# Side-chain swaps in a nanobody against an Alistipes CDP-alcohol phosphatidyltransferase

The target is a CDP-alcohol phosphatidyltransferase from Alistipes; the sequence used may be a single domain of it. Enzymes of this family help build phospholipids. The binder is a nanobody, a single antibody domain that contacts its target mainly through three loops, CDR1 to CDR3. All structures and outcomes below are computed, not measured.

Target sequence: MYTTAYNQFAKEIAHYITYHCDGVNEGFEIFHDGYIAFVNYEAEYREVRGGDSYCGMWEMASELVSERTTVEAVWDEKGNEYPEIAEALQILLN

Starting nanobody: QVQLVESGGGLVQAGGTLKLSCAASGSTSSIKYMAWYRQAPGKQRELVASILSSGSTHYADSVKGRFTISKDNAENTLYLRMNSLKPEDTAVYYCKAFSRYDSRYGSYWGQGTQVTVSS

Predicted structure:
Amino acid sequence: MYTTAYNQFAKEIAHYITYHCDGVNEGFEIFHDGYIAFVNYEAEYREVRGGDSYCGMWEMASELVSERTTVEAVWDEKGNEYPEIAEALQILLN
Amino acid sequence: QVQLVESGGGLVQAGGTLKLSCAASGSTSSIKYMAWYRQAPGKQRELVASILSSGSTHYADSVKGRFTISKDNAENTLYLRMNSLKPEDTAVYYCKAFSRYDSRYGSYWGQGTQVTVSS
Repeated sequence: MYTTAYNQFAKEIAHYITYHCDGVNEGFEIFHDGYIAFVNYEAEYREVRGGDSYCGMWEMASELVSERTTVEAVWDEKGNEYPEIAEALQILLN
Repeated sequence: QVQLVESGGGLVQAGGTLKLSCAASGSTSSIKYMAWYRQAPGKQRELVASILSSGSTHYADSVKGRFTISKDNAENTLYLRMNSLKPEDTAVYYCKAFSRYDSRYGSYWGQGTQVTVSS
């Protein structure tokens, strides 16, 4: 598999996750060079108490327990599916 | 399984308005993505508009500002309101759903509804 052809596509997906996902998501679309990736990002957090909270002040913190990015499908704007591109993106995002 | 049935197509004069409907049935709670595509005679099928289960929407540049996609989750029905119709909007319009079924995702398509815009 020639992964450099899809590096920028994968970077756009990762960038979206970093700046636009805040935990469990139902999915999102990323458009790149006439392709559309449907990506699902899931994250599980637990609440932890960061240090001592005293005098009525609570410090609330969340610790990431697990996360999973799944490239569910890649289509083009004609509705054709490209499972080979979905697989390449999945490898790049693991 | 998901079944999709489009309706609301027809003949309309340029500048007119139509509202397309796509009724979804079956395992509809697992639908993550719905979209309208269209295919004009002699052309390849193209995405018109899409909507995620979150409510986020996307439109093709050729229809932005004129078409509105929406979904009624209670009735499991996808809509496309088409304003300011042009002859180049003439096409068969297809409903698409992307849904999880038994640990898998798959695309489901309706049979299409004809829209004809006369000048």

Numbering runs sequentially along each chain, so it differs from standard antibody schemes.

The target's site is a strand surface with a neighbouring loop. Its strands offer aromatic residues (F28, F31, F38, W75) among acids (E26, E29, E72, D76), and the loop carries E77, K78, G79 and E81. In the starting model, CDR1 residues K32 and Y33 sit against F38, and Y33 also reaches E29 and W75. In CDR2, S50 hydrogen-bonds to E29, S53 hydrogen-bonds to E26, L52 lies over F28, E29 and F38, and H58 covers F31. In CDR3, F98 fills a patch made by F38, E72, A73 and W75, Y105 rests on E72, and S107 hydrogen-bonds to E81. Framework residues Y37, Q44, R45, L47 and W109 hold the loop side. This design is the first reference.

## 1. Y105->F

Swapping the binder's Y105 for phenylalanine gives a mutant that underperforms the reference in silico. Y105, in CDR3, rests on the target's E72. With F105 the model finds no placement it trusts, so no new contacts can be read. Phenylalanine lacks tyrosine's hydroxyl, and losing that polar group beside an acid is a possible cause. The reference stays.

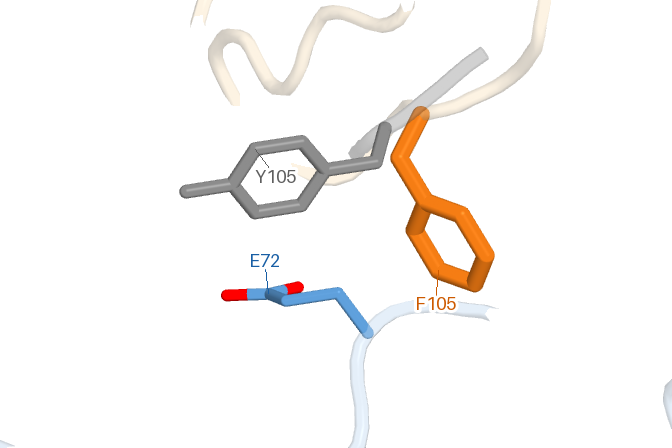
Close-up of Y105->F, with the old side chain in gray, the new one in orange and the target's E72 in blue. Dashes in these pictures mark polar contacts in a single prediction; the description keeps to bonds found in a majority of the models.

## 2. Y33->S + S107->G

This mutant shortens a CDR1 tyrosine and strips a CDR3 serine to glycine, and it underperforms the reference in silico. Y33 hydrogen-bonds to the target's E29 and lies against E29, F38 and W75; S107 hydrogen-bonds to E81. The mutant's pose is too uncertain to show what replaces them. Glycine has no side chain to offer E81, which may contribute, but the two swaps are not separated. Neither is kept.

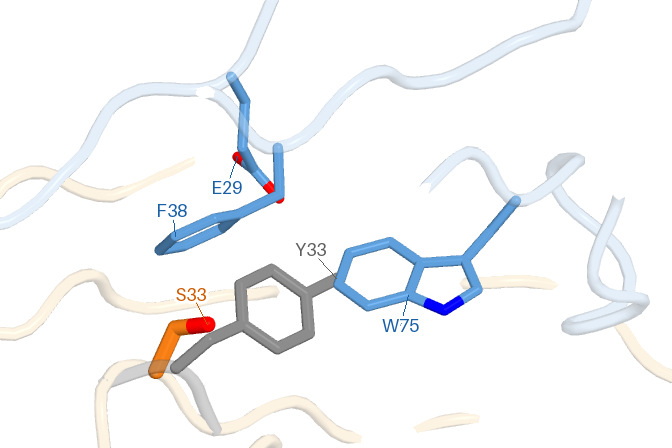
Close-up of Y33->S, the mutant laid onto the reference's pose, with the target's E29, F38 and W75.

## 3. F98->W + S107->I

With a larger aromatic at 98 and a greasy side chain at 107, the mutant underperforms the reference in silico. Both positions are in CDR3. F98 covers the target's F38, E72, A73 and W75, while S107 hydrogen-bonds to E81. The model yields no dependable arrangement for W98 or I107. Isoleucine's side chain cannot hydrogen-bond to E81, a plausible part of the loss, though the tryptophan may matter as much. The reference is unchanged.

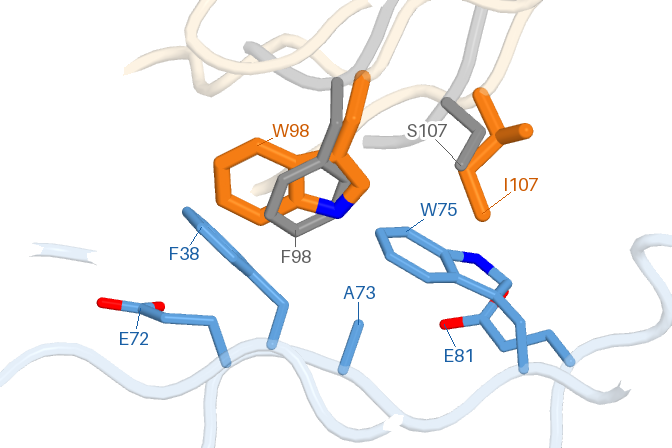
Close-up of F98->W and S107->I, with the target's F38, E72, A73, W75 and E81.

## 4. K32->V + Y33->F + L52->F + S107->N

Four swaps across all three CDRs make a mutant that underperforms the reference in silico. In the reference, K32 and Y33 both meet the target's F38, L52 lies over F28, E29 and F38, and S107 bonds to E81. None of the replacements has a contact that can be trusted. Valine removes the positive charge at 32, on a surface rich in acids, and that may hurt; the other three swaps remain untested by themselves. All four are dropped.

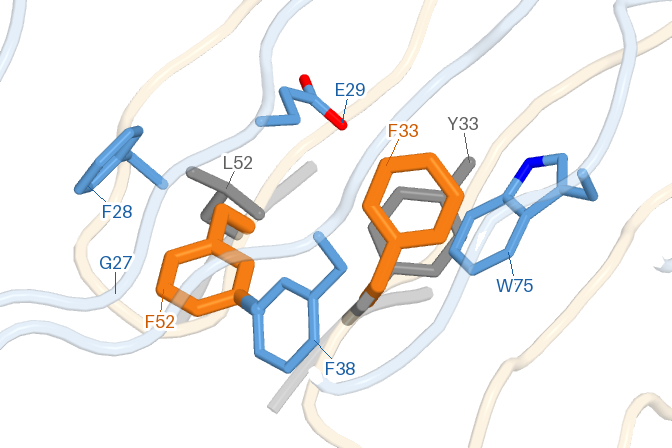
Close-up of Y33->F and L52->F, with the target's G27, F28, E29, F38 and W75.

## 5. S50->R

Replacing the CDR2 serine at 50 with arginine produces a mutant that underperforms the reference in silico. S50 is small and hydrogen-bonds to the target's E29. Arginine's charge should suit an acid, yet the model settles on no clear pose. Its much greater size is the likelier problem, by inference. S50 remains in the reference.

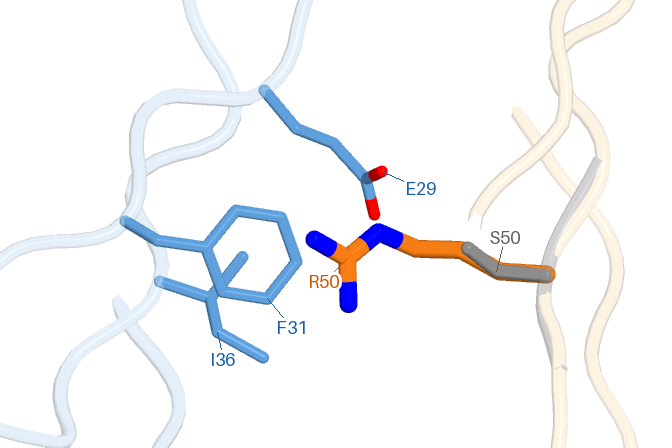
Close-up of S50->R, the mutant laid onto the reference's pose, with the target's E29, F31 and I36.

## 6. H58->N

Exchanging the CDR2 histidine at 58 for asparagine gives a mutant that matches the reference in silico. H58 covers the target's F31. N58 instead hydrogen-bonds to N80, in a model where the whole binder sits differently. Asparagine is smaller and more polar, so trading an aromatic neighbour for a polar one is reasonable, but the changed pose prevents a like-for-like comparison. With no gain, the swap is not carried forward.

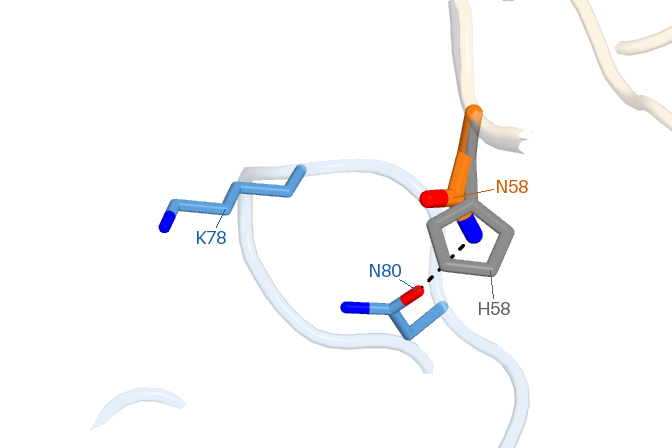
Close-up of H58->N, the old binder laid onto the new pose, with the target's K78 and N80.

## 7. K32->R + L52->T

One positive residue replaces another in CDR1, and a polar threonine replaces leucine in CDR2; this mutant outperforms the reference in silico. R32 keeps K32's packing against the target's F38 and adds a hydrogen bond to N40. T52 makes only faint contact with G27, E29 and F38, less than L52 made, and the framework's Q44 loses its hydrogen bond to K78. The new bond from R32 may outweigh these losses, but the pair is not separated. Both swaps enter the new reference.

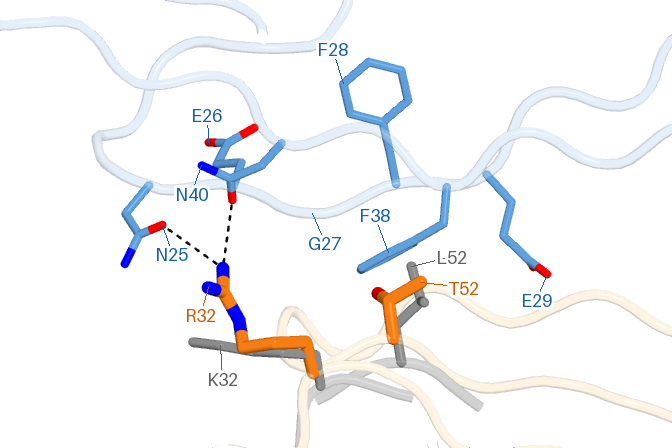
Close-up of K32->R and L52->T, with the target's N25, E26, G27, F28, E29, F38 and N40.

## 8. Y33->K + Y105->M

Lysine in CDR1 and methionine in CDR3 give a mutant that underperforms the reference in silico by a wide margin. Y33 still bonds to the target's E29 and lies against F38 and W75, whereas Y105 now has only slight contact with E72 and A73. The model is unsure where the mutant sits. A charged lysine beside F38 and W75 is a plausible cost, but methionine could share the blame. Both tyrosines stay.

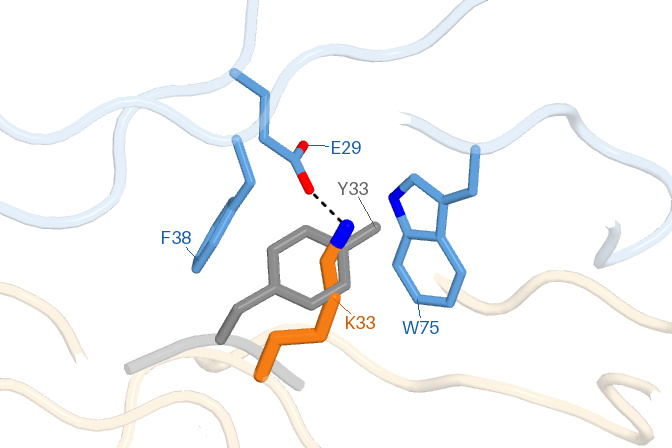
Close-up of Y33->K, with the target's E29, F38 and W75.

## 9. Y33->H

Histidine in place of Y33 makes a mutant that underperforms the reference in silico. The tyrosine's hydrogen bond to the target's E29 and its packing on E29, F38 and W75 have no trustworthy counterpart in the new model. Histidine is also aromatic and polar, so the known contacts do not explain why it fares worse. The reference keeps Y33.

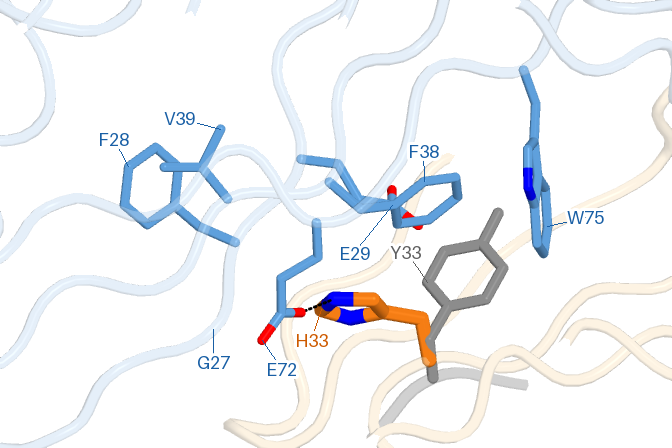
Close-up of Y33->H, with the target's G27, F28, E29, F38, V39, E72 and W75.

## 10. Y33->F + S50->Q

This mutant removes a hydroxyl in CDR1 and lengthens a side chain in CDR2, and it falls far short of the reference in silico, a clear case of underperforming. Y33 and S50 both hydrogen-bond to the target's E29. What becomes of those bonds is unknown, since the predicted pose is unreliable. Glutamine can still hydrogen-bond but is bulkier than serine, so size at 50 may again be costly. The swaps are discarded together.

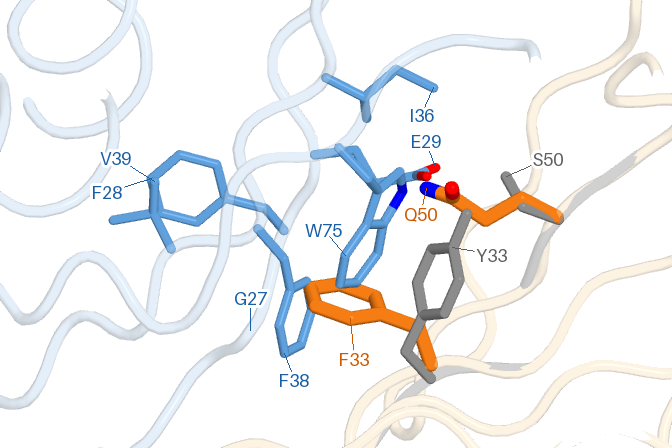
Close-up of Y33->F and S50->Q, the mutant laid onto the reference's pose, with the target's G27, F28, E29, I36, F38, V39 and W75.

## 11. S107->K

Lysine at 107 in CDR3 leaves the mutant greatly underperforming the reference in silico. S107 hydrogen-bonds to the target's E81, and a positive side chain might be expected to suit that acid. The model nevertheless offers no firm pose, and simple charge matching does not explain the result. S107 is retained.

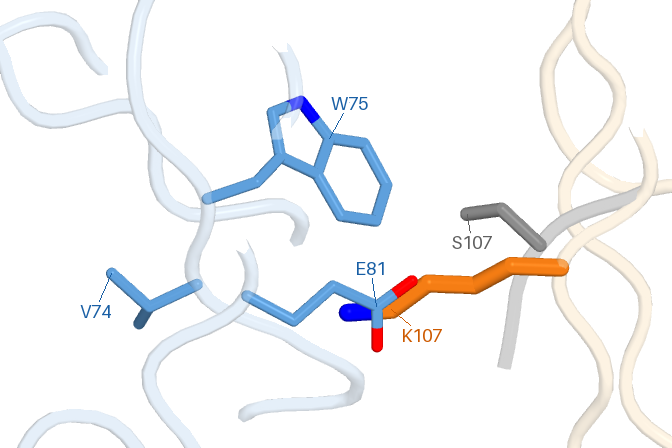
Close-up of S107->K, the mutant laid onto the reference's pose, with the target's V74, W75 and E81.

## 12. R32->Y + F98->L

Tyrosine replaces the arginine gained in CDR1 and leucine replaces F98 in CDR3; the mutant underperforms the reference in silico by a large margin. R32 packs on the target's F38 and bonds to N40, while F98 covers F38, E72, A73 and W75. No contacts can be assigned with confidence afterwards. Loss of the positive charge at 32 is one possible reason, and loss of the ring at 98 is not ruled out. The reference stands.

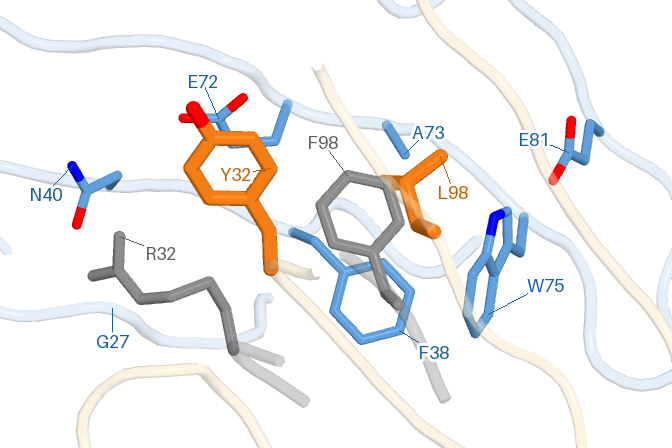
Close-up of R32->Y and F98->L, with the target's G27, F38, N40, E72, A73, W75 and E81.

## 13. S50->L + S56->I + H58->Y + R100->A

Three CDR2 swaps and one in CDR3 yield a mutant that underperforms the reference in silico, and heavily. S50 bonds to the target's E29, H58 covers F31, and R100 packs on E72 and forms a salt bridge with it; S56 has no steady target contact. The new pose is not well defined. Leucine is larger than serine and cannot hydrogen-bond through its side chain, which may harm position 50, but four simultaneous swaps allow no firm assignment. None is adopted.

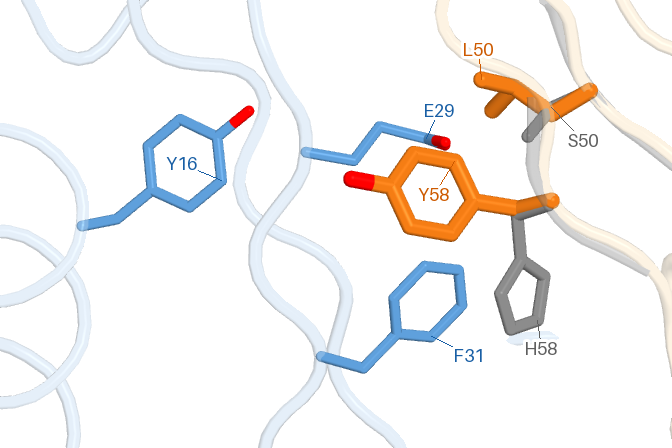
Close-up of S50->L and H58->Y, the mutant laid onto the reference's pose, with the target's Y16, E29 and F31.

## 14. S50->R + T52->I + R100->L + S107->T

Two swaps in CDR2 and two in CDR3 combine in a mutant that underperforms the reference in silico, again by a lot. S50 and S107 bond to the target's E29 and E81, R100 pairs with E72, and T52 has only light contact with G27, E29 and F38. The model cannot place the mutant securely. The bulk of arginine at 50 is a reasonable suspect, while the effects of the other swaps stay hidden. The reference is kept.

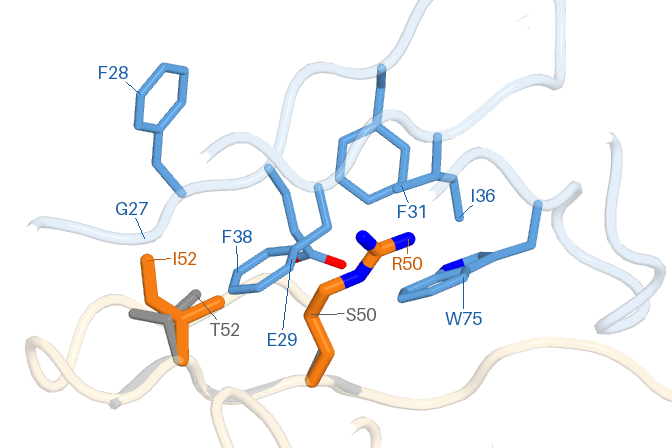
Close-up of S50->R and T52->I, the mutant laid onto the reference's pose, with the target's G27, F28, E29, F31, I36, F38 and W75.

## 15. Y33->S

Serine alone at 33, now alongside R32 and T52, gives a mutant that outperforms the reference in silico. S33 keeps packing on the target's F38 but gives up the tyrosine's hydrogen bond to E29 and its contact with W75. Nearby, T52 gains packing on E29. A smaller side chain may let the neighbouring loop settle better, although the contact list alone would not predict a gain. S33 joins the reference.

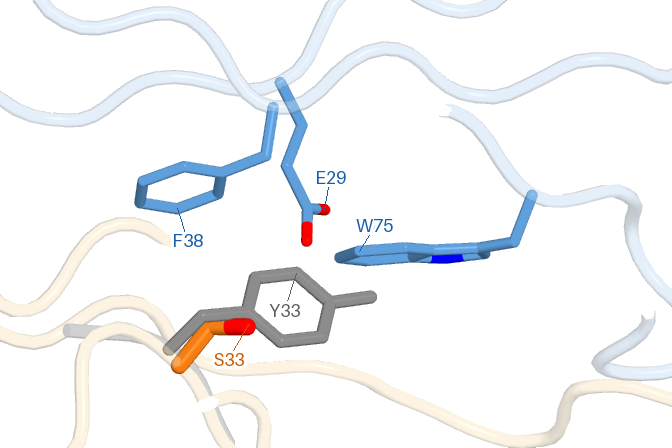
Close-up of Y33->S, with the target's E29, F38 and W75.

## 16. S53->Y + S107->N

A CDR2 serine becomes tyrosine and a CDR3 serine becomes asparagine, and this mutant outperforms the reference in silico by a wide margin. S53 has no steady contact in the reference; Y53 packs on the target's G27 and F38 and hydrogen-bonds to the backbone of G27. N107 preserves the bond to E81, and the framework's Y37 gains one to the backbone of D76. Tyrosine's ring and hydroxyl plausibly suit this mixed surface, though the pair is scored together. Both swaps are carried forward.

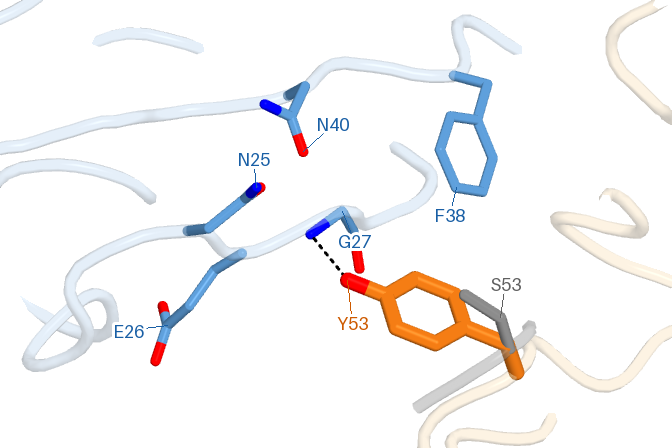
Close-up of S53->Y, with the target's N25, E26, G27, F38 and N40.

## 17. T52->I + R100->F + S103->Q + Y105->N

With one swap in CDR2 and three in CDR3, the mutant outperforms the reference in silico. I52 holds the packing on the target's E29 and extends it to F38, a likely benefit of a greasier side chain. F100 packs on E72, where R100 had no steady contact in this reference. N105 exchanges Y105's bond and packing at E72 for a hydrogen bond to that residue's backbone. Q103, like S103, touches nothing steadily. The four are adopted as a group, without individual credit.

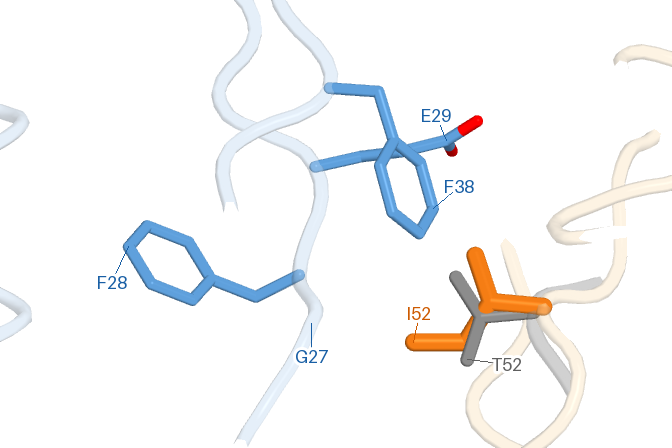
Close-up of T52->I, with the target's G27, F28, E29 and F38.

## 18. Y53->L + H58->Q

Leucine and glutamine replace two CDR2 residues, and the mutant underperforms the reference in silico by a large margin. Y53's packing on the target's G27 and F38 and its bond to the G27 backbone vanish, leaving L53 without steady contact. Q58 packs on W75 rather than F31, in a different overall pose. Leucine has neither ring nor hydroxyl, which may explain the loss at 53, but Q58 changes too. The reference is retained.

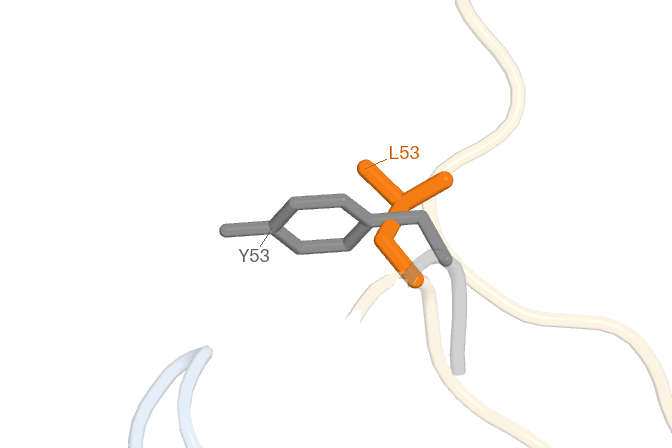
Close-up of Y53->L, the old binder laid onto the new pose, with no target residue close enough to be drawn.

## The overall best design

The best design is the mutant from trial 17. It far outperforms the starting nanobody in silico, and its interface is predicted with confidence. In this final model R32 also forms a salt bridge with the target's E72, and S33 hydrogen-bonds to E29.

Final nanobody: QVQLVESGGGLVQAGGTLKLSCAASGSTSSIRSMAWYRQAPGKQRELVASIIYSGSTHYADSVKGRFTISKDNAENTLYLRMNSLKPEDTAVYYCKAFSFYDQRNGNYWGQGTQVTVSS

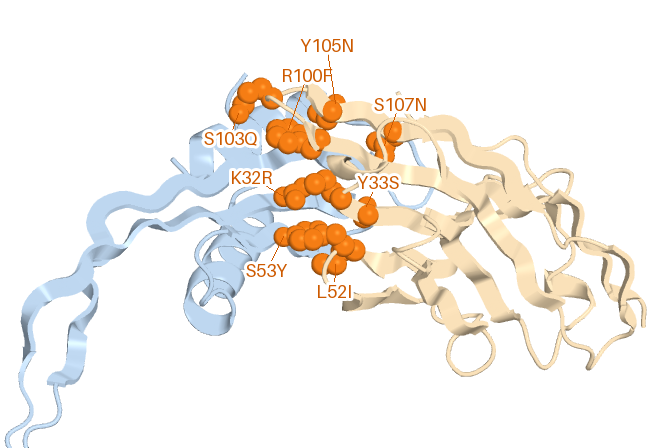
The whole final complex, with the target in pale blue, the binder in pale orange and the side chains that differ from the start as orange spheres.

## What this target wants from a binder

The predictions favor a binder that meets the strand surface with a few well-placed rings and polar groups. Position 32 appears to want a positive side chain: arginine reaches F38, N40 and E72, while valine and tyrosine appear only in losing combinations. At 33, serine succeeds alone once R32 and T52 are present, and histidine alone does not; phenylalanine and lysine fail only in company.

Position 50 is best left as serine, bonded to E29. Arginine alone is worse, and every mutant with a larger residue there loses. At 52, threonine and isoleucine each enter with a gain, but isoleucine also appears in a losing group, so its value depends on context. Tyrosine at 53 is favored for G27 and F38, with leucine a poor substitute as far as a paired test can show. Histidine at 58 covers F31; asparagine there is neutral but shifts the pose.

In CDR3, phenylalanine at 98 remains the safest choice against F38, E72, A73 and W75, though its alternatives were never tested alone. Phenylalanine at 100 and asparagine at 105 are favored near E72 only as part of a group, and position 105 seems to prefer a polar group over phenylalanine or methionine. At 107, serine and asparagine can both bond to E81, while lysine is strongly disfavored. The framework contacts with F31, E77, K78 and G79 persist in the final model and are worth preserving.

What to avoid, on these predictions, is bulk at 50, loss of positive charge at 32, and the assumption that an opposite charge near an acid is enough.